Engineer: What is the target?

Analyst: It is a bacterial 5-formyltetrahydrofolate cyclo-ligase, an enzyme of folate metabolism, and the binder is a nanobody.

Engineer: The target sequence is: MVKNKIRKSLLEQGRFLPKDFFDKYNQKIQETALNEIDLVSSKNNLLYFPYKREVKLNLLINEINSNSNNIYMPRIFSDMKMKFNLLSEDSVLKTNRYGIKEIDSPKYLEPSLFNTMFIPLVGVDKYGYRLGYGEGYFDRALEGIRLLKTKPLIVGMGFDYQVINEEFGMEHDMQYDIVITETRILSYL

The starting nanobody is: EVQLQASGGGLVQAGGSLRLSCAASGRTLSLLTMAWFRQAPGKEREFVTAISWLGGSTSYTDSVKGRFTISRDNAKNTVYLEMNSLKPEDTAVYYCATTNAWYLDFSYLGKADYYWGQGTQVTVSS

Predicted starting complex, target first:
């Protein structure tokens, strides 16, 4: 299918880019996020543990902690559900069946209660529809979130090569409000 | 649709000051970059300055740095251009414009696909 072909192509491009590319731009993308997003007033924030070549979030974690605001991380469950639990000083890191880090915190937050969500991508289409690894966890967890009157700012963290000027998203796919890359911020609102 | 109305132009002596305004109406949530361009007689439009609607980051062309200041009022959906130490070379029609991207390199900000408002004349006399 079109999404699978695009996903494969983008993952291949990422593998062939030199490590220096990712090292150079990880800081720049995060600095742009720090400059453009009001994290001081963002009480509840979804972040992620970066997988492979995903944009790192260490600068954002430091900033949010310095503001004494909350950070939540994704955790997957056997019923194909994803929930978001609180990152605390005493959280124990574990690795799930996909090789992605998770925490064991018992405190969860409903998606609608976030102020800001930073969500990784493999790609993003012309209208802001997310392309992930194909398991649909974010799509199911965030269904209908953009239709809420009071909704989180949904931020994609990625690289320019992952921004696609073609339409491939479907109605049930998660959409970003904005995507931040090493050269720009794009609005899909 | 987005509508942009620039105002505040006029005649001013060299060394003087002016403040331009650009009011946006319509779909303001799709606005990410608000920019000022200018067009002198017989010349192409040139980028002057831009501000991010999201975080307020700014970019300026070299010829106006230190003299011009862009700012915004989110509550009024309005962008301002404070022009100080005006020179005859600043004489132009000034246009406000918007696009859905903020570029970190200002050379790309000048090349983006903008939605344009109507211009306002600024004339700086010797």
């Amino acid at each position: 299918m079109v999404k699978n072909k695009i996903r494969k192509s983008l993952l291949e491009q990422g593998r062939f880019l030199p490590k220096d590319f990712f090292d150079k731009y990880n800081q720049k993308i995060q600095e742009t996020a720090l400059n453009e997003i009001d994290l001081v007033s963002s009480k509840n924030n979804l972040l992620y543990f970066p997988y492979k070549r995903e944009v790192k979030l260490n600068l954002l974690i430091n900033e949010i902690n310095s503001n004494s605001n909350n950070i939540y991380m994704p955790r997957i469950f056997s019923d194909m559900k994803m929930k978001f639990n609180l990152l605390s000083e005493d959280s124990v890191l574990k690795t799930n069946r996909y090789g992605i880090k998770e925490i064991d915190s018992p405190k969860y937050l409903e998606p609608s209660l976030f102020n800001t969500m930073f969500i990784p991508l493999v790609g993003v289409d012309k209208y802001g529809y997310r392309l992930g690894y194909g398991e649909g966890y974010f799509d199911r967890a965030l269904e209908g979130i953009r239709l809420l009157k009071t909704k989180p700012l949904i931020v994609g963290m990625g690289f320019d090569y992952q921004v696609i000027n073609e339409e491939f998203g479907m109605e049930h796919d998660m959409q970003y409000d904005i995507v931040i890359t090493e050269t720009r911020i794009l609005s899909y609102l | 649709e987005v509508q942009l109305q620039a105002s505040g132009g006029g005649l001013v002596q060299a060394g003087g000051s002016l403040r331009l305004s650009c009011a946006a109406s319509g779909r303001t949530l799709s606005l990410l970059t608000m920019a000022w361009f200018r067009q002198a007689p017989g010349k192409e439009r040139e980028f002057v300055t831009a501000i991010s609607w999201l975080g307020g980051s700014t970019s300026y062309t070299d010829s106006v740095k230190g003299r011009f200041t862009i700012s915004r009022d989110n509550a009024k959906n309005t962008v301002y251009l404070e022009m100080n130490s005006l020179k005859p070379e600043d004489t132009a029609v000034y246009y406000c414009a918007t696009t859905n991207a903020w570029y970190l390199d200002f050379s790309y900000l000048g090349k983006a696909d903008y939605y344009w408002g109507q211009g306002t004349q600024v004339t700086v006399s010797s």

Where is the site?

Analyst: It spans the target's helical residues K28, T32, N35 and E36, strand residues I178 and R184 through S187, and loop residues T183 and L189. Numbering runs sequentially along each chain, without an antibody scheme. All structures and binding outcomes here are predictions from modeling, not measurements.

Engineer: What happens with L32W/L104R, in the nanobody's CDR1 and CDR3?

Analyst: This mutant scores far below the starting design, which remains the baseline. Originally, L32 rests against the target's I185, L186 and S187, while L104 touches K28 and T183 and shares a backbone hydrogen bond with the latter. The mutant has no reliable modeled placement. Tryptophan may crowd the strand, or arginine may be repelled by K28, but the pair cannot separate these possibilities.

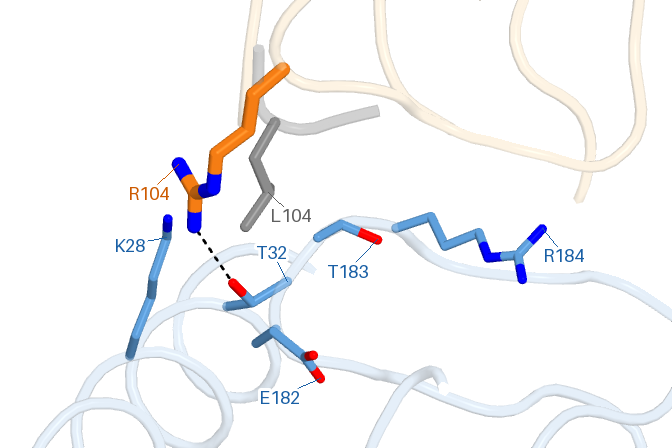
The L104R swap near target K28, T32 and T183, with the old side chain gray, the new one orange and target residues blue. The close-ups each come from a single predicted structure, whose polar contacts are dashed; only those that persist from model to model count as bonds in the text.

Engineer: And L32E?

Analyst: It is predicted to diminish binding, so the baseline stands. Leucine's contacts with the target's I185, L186 and S187 disappear, and glutamate finds no lasting partner. A charge is probably a poor match for this largely nonpolar patch.

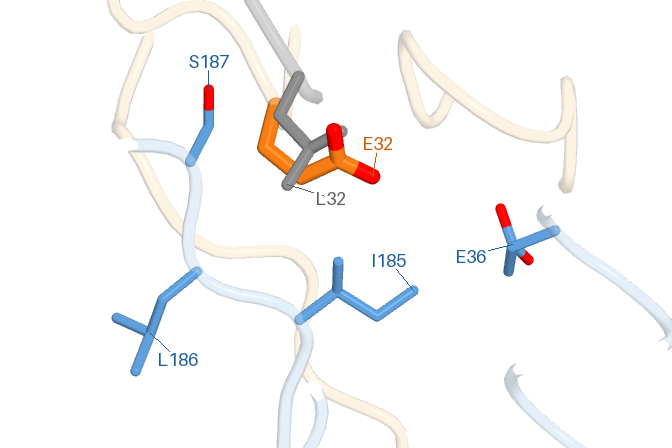
The L32E swap with target E36, I185, L186 and S187.

Engineer: What about N100Y in CDR3?

Analyst: That scores far below the baseline and is dropped. N100 hydrogen-bonds to the backbone of target S187 through both its own backbone and its side chain. With tyrosine, the complex can no longer be placed with confidence, perhaps because the ring does not fit so close to the strand.

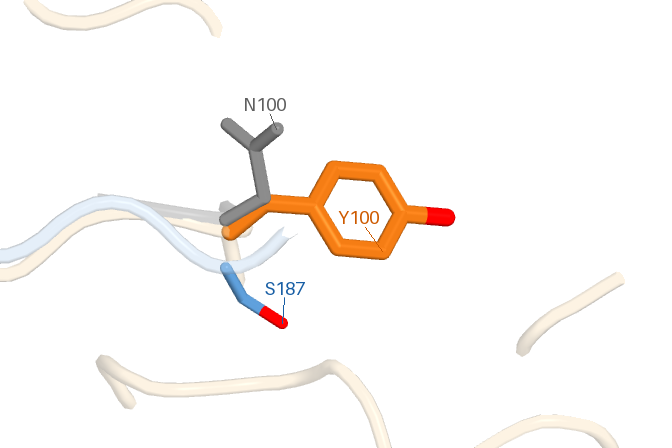
The N100Y swap beside target S187.

Engineer: How does L104P fare?

Analyst: It is predicted to diminish binding sharply, and the baseline stays. No dependable pose replaces the one in which L104 meets the target's K28 and T183. Proline lacks a backbone NH and restricts the loop, which may disrupt the pairing with T183 in this design.

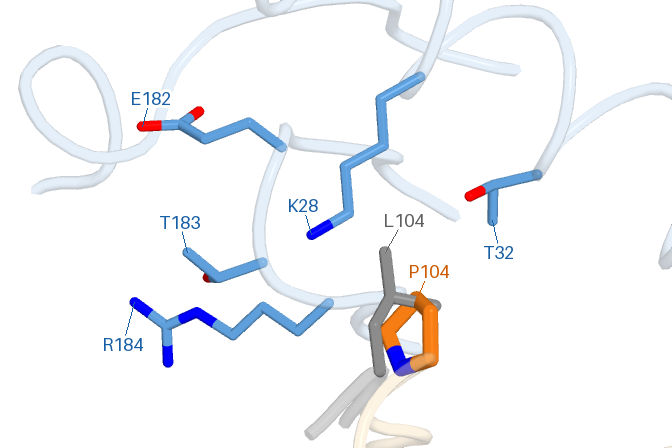
The L104P swap near target K28, T32 and T183.

Engineer: What does L29S do in CDR1?

Analyst: This swap is predicted to boost binding and enters the baseline. Leucine only grazes the target's S187 and L189, whereas serine hydrogen-bonds to the L189 backbone. A small polar group seems more useful here than a loosely seated hydrophobic one.

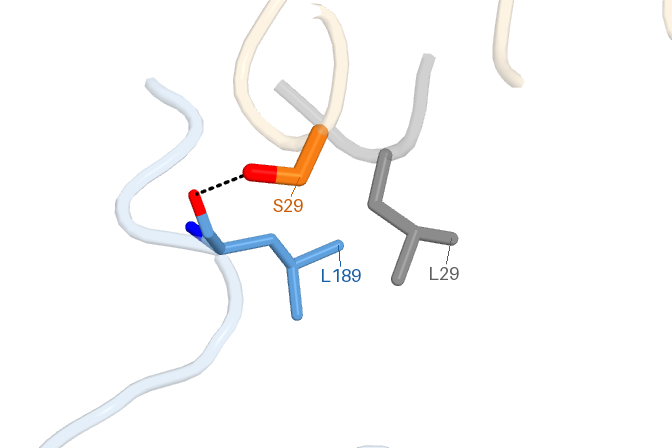
The L29S swap beside target L189.

Engineer: And L104P with S29 present?

Analyst: Now it scores above the baseline and is kept. Position 104 trades its contacts with the target's K28 and T183 for proline resting on T32. Meanwhile, binder G55 gains a backbone-to-backbone bond with target E36, and binder W102 both leans on E36 and hydrogen-bonds to it. Only L29S distinguishes this from the earlier proline mutant, so the outcome depends on context. Possibly S29 steadies the complex enough for CDR3 to settle differently.

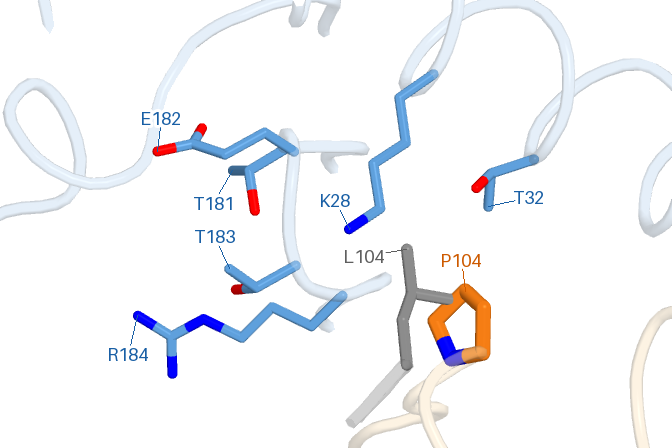
The L104P swap with target K28, T32 and T181 through R184.

Engineer: What about T99S in CDR3?

Analyst: It scores about level with the baseline and is not adopted. Neither side chain holds a contact with the target. The bond from binder S29 to L189, apparently intermittent, shows up again, while G55 loses its backbone-to-backbone bond with E36. The threonine methyl group seems to matter little.

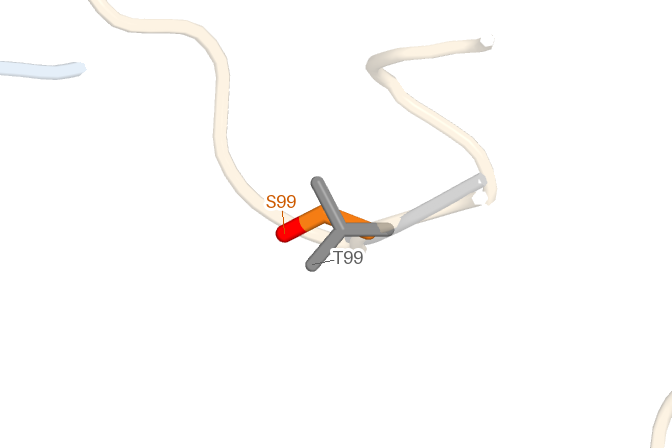
The T99S swap, with no target residue close enough to draw.

Engineer: And F106L/G110A, also in CDR3?

Analyst: The pair is predicted to boost binding, and both swaps join the baseline. Neither position engages the target steadily before or after, so contacts do not explain the gain. Alanine is less flexible than glycine and leucine is smaller than phenylalanine, so loop shape could be involved, but neither swap can be credited alone.

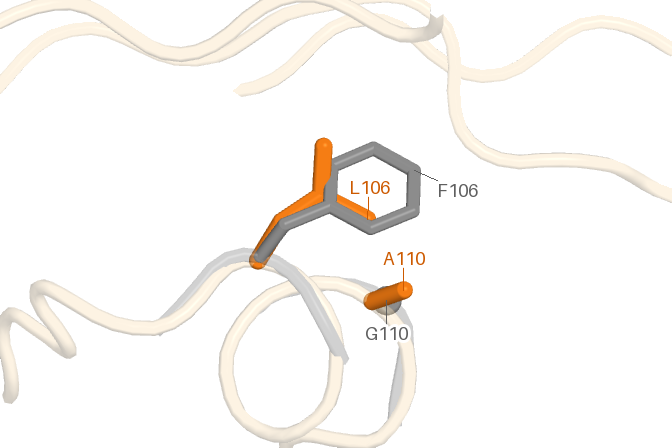
The F106L/G110A swaps, with no target residue close enough to draw.

Engineer: How does L32M compare?

Analyst: Predicted binding is essentially unchanged, and leucine stays. Methionine still lies against the target's I185 and S187 but loses L186, and a backbone bond from binder S30 to S187 goes too. Compared with glutamate, this suggests that nonpolar character matters more than exact shape.

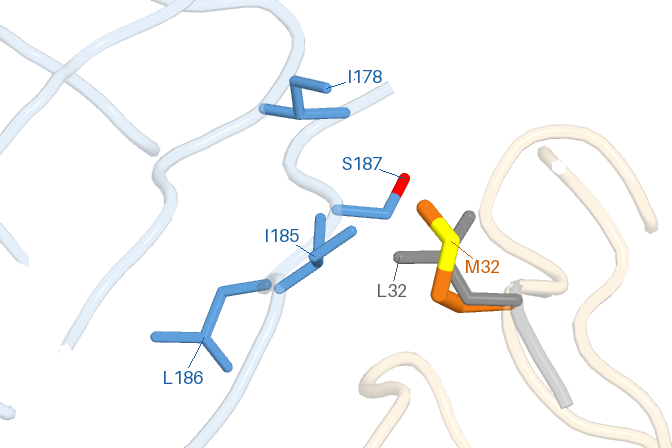
The L32M swap with target I178, I185, L186 and S187.

Engineer: What about L54F in CDR2?

Analyst: The mutant scores below the baseline and is set aside. Leucine sits against target E36, and phenylalanine keeps that contact while also reaching L153 and I178. Extra contact need not mean a better fit: the rigid ring may disturb the neighboring binder residues that hydrogen-bond to E36.

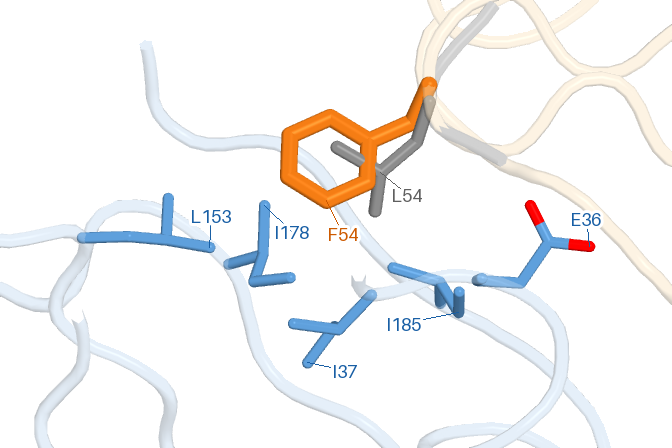
The L54F swap with target E36, I37, L153, I178 and I185.

Engineer: And W53L, next door?

Analyst: It is predicted to boost binding and is carried forward. Neither tryptophan nor leucine has a persistent target contact here, but binder L54 now reaches target I185. Removing the bulky ring may let CDR2 settle closer to the strand.

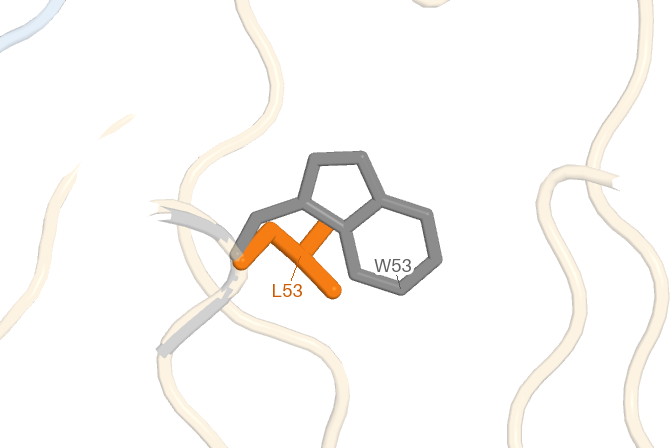
The W53L swap, with no target residue close enough to draw.

Engineer: What does S30G do in CDR1?

Analyst: It scores roughly the same as the baseline, which keeps serine. The hydrogen bond to target S187 survives, as suits a bond made through the binder's backbone. The contact between binder L54 and target I185 lapses without an evident cost.

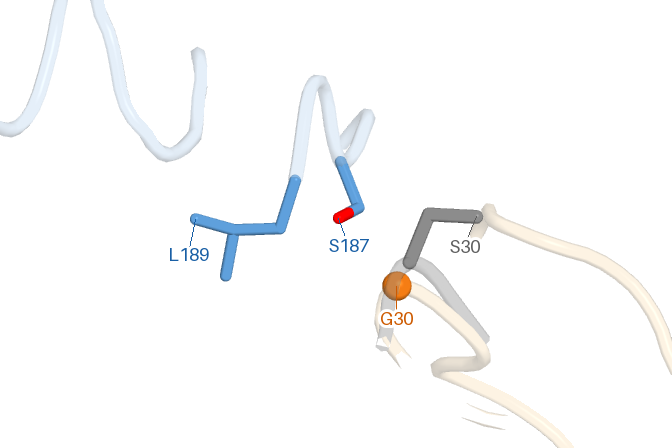
The S30G swap near target S187 and L189.

Engineer: What about S29L/A101V, in CDR1 and CDR3?

Analyst: Together they are predicted to diminish binding and are not kept. Position 29 loses its bond to the target's L189 backbone. Where alanine only brushes I185 and L186, valine presses against R184 and L186. The pose also moves: binder L31 picks up S187 and L189, and L53 bonds to E36 through its backbone, while S30 releases S187 and L32 leaves I185 and S187. Losing serine is a plausible cause, given its earlier benefit.

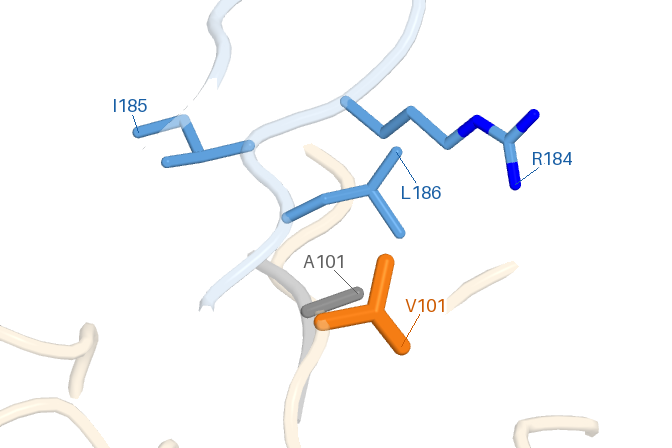
The A101V swap from this pair, with target R184, I185 and L186.

Engineer: And A101V alone?

Analyst: That scores on a par with the baseline, so alanine remains. Valine replaces the glancing contacts with one against target R184, for no clear gain. The paired mutant's decline therefore points to S29L, alone or in combination with valine.

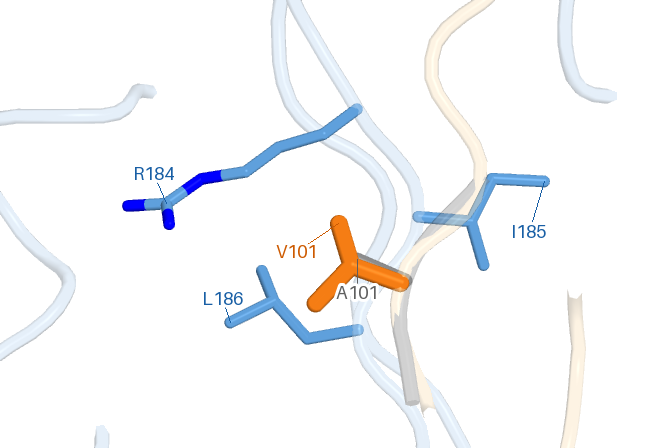
The single A101V swap with target R184, I185 and L186.

Engineer: How does L54Y fare?

Analyst: It scores far below the baseline and is rejected. Leucine touches the target's E36 and I185, whereas tyrosine keeps E36, loses I185 and reaches I37 and L153. As with phenylalanine, a ring seems ill suited here, and placing a hydroxyl among nonpolar residues may add to the cost.

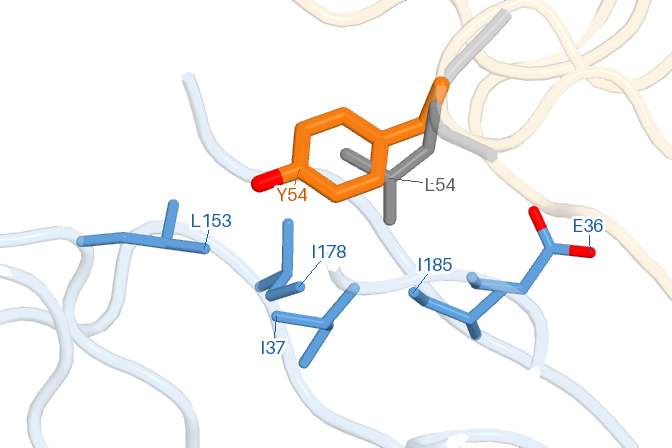
The L54Y swap with target E36, I37, L153, I178 and I185.

Engineer: And W102H in CDR3?

Analyst: Histidine is predicted to diminish binding, so tryptophan stays. W102 lies against the target's E36 and I185, hydrogen-bonds to E36 and pairs with the I185 backbone. Histidine preserves only the backbone pairing, probably because its smaller ring cannot span helix and strand.

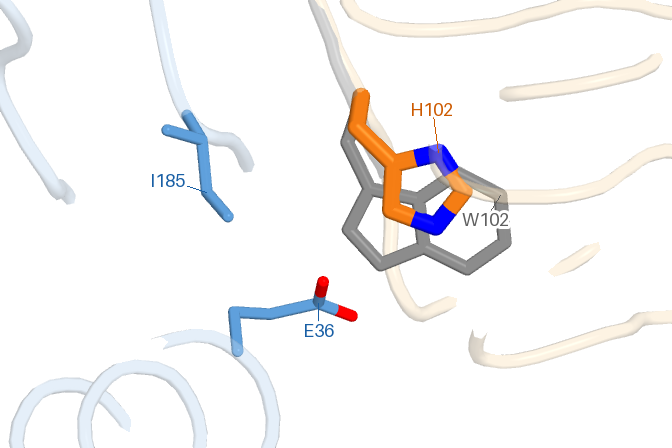
The W102H swap with target E36 and I185.

Engineer: Which design comes out best overall?

Analyst: The one carrying L29S/W53L/L104P/F106L/G110A, which scores far above the start and has a confidently predicted interface.

Its sequence is: EVQLQASGGGLVQAGGSLRLSCAASGRTSSLLTMAWFRQAPGKEREFVTAISLLGGSTSYTDSVKGRFTISRDNAKNTVYLEMNSLKPEDTAVYYCATTNAWYPDLSYLAKADYYWGQGTQVTVSS

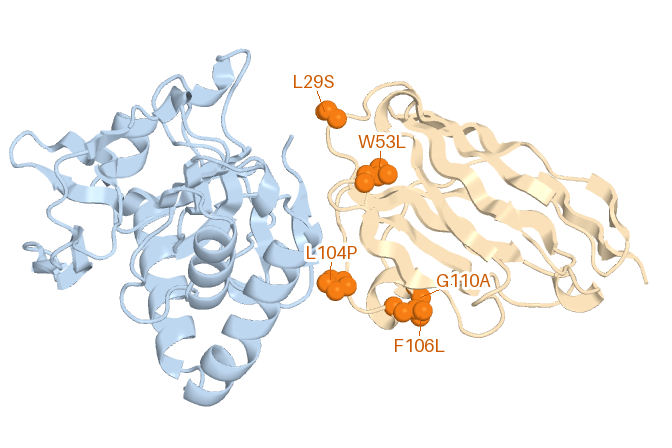
The whole final complex, with the target pale blue, the binder pale orange and side chains that differ from the start as orange spheres.

Engineer: What does this target want from a binder?

Analyst: The predictions favor backbone pairing along the target's strand, with binder N100 at S187 and W102 at I185, alongside hydrogen bonds to target E36 from S52, G55, S57 and W102. They favor medium-sized nonpolar side chains at binder positions 32 and 54, both against I185, tryptophan at 102, and serine at 29 to meet the L189 backbone. Binder Y103, D105 and Y108 complete the modeled interface at R184, K28 and T183 respectively, with D105 forming a salt bridge, though none is varied here.

Proline at 104, against target T32, is favored only once S29 is present. Away from direct contact, the predictions prefer leucine at 53 and the L106/A110 pair, while conservative swaps at 30, 99 and 101 matter little. They argue against glutamate at 32, aromatic rings at 54, tyrosine at 100, histidine at 102 and the W32/R104 combination.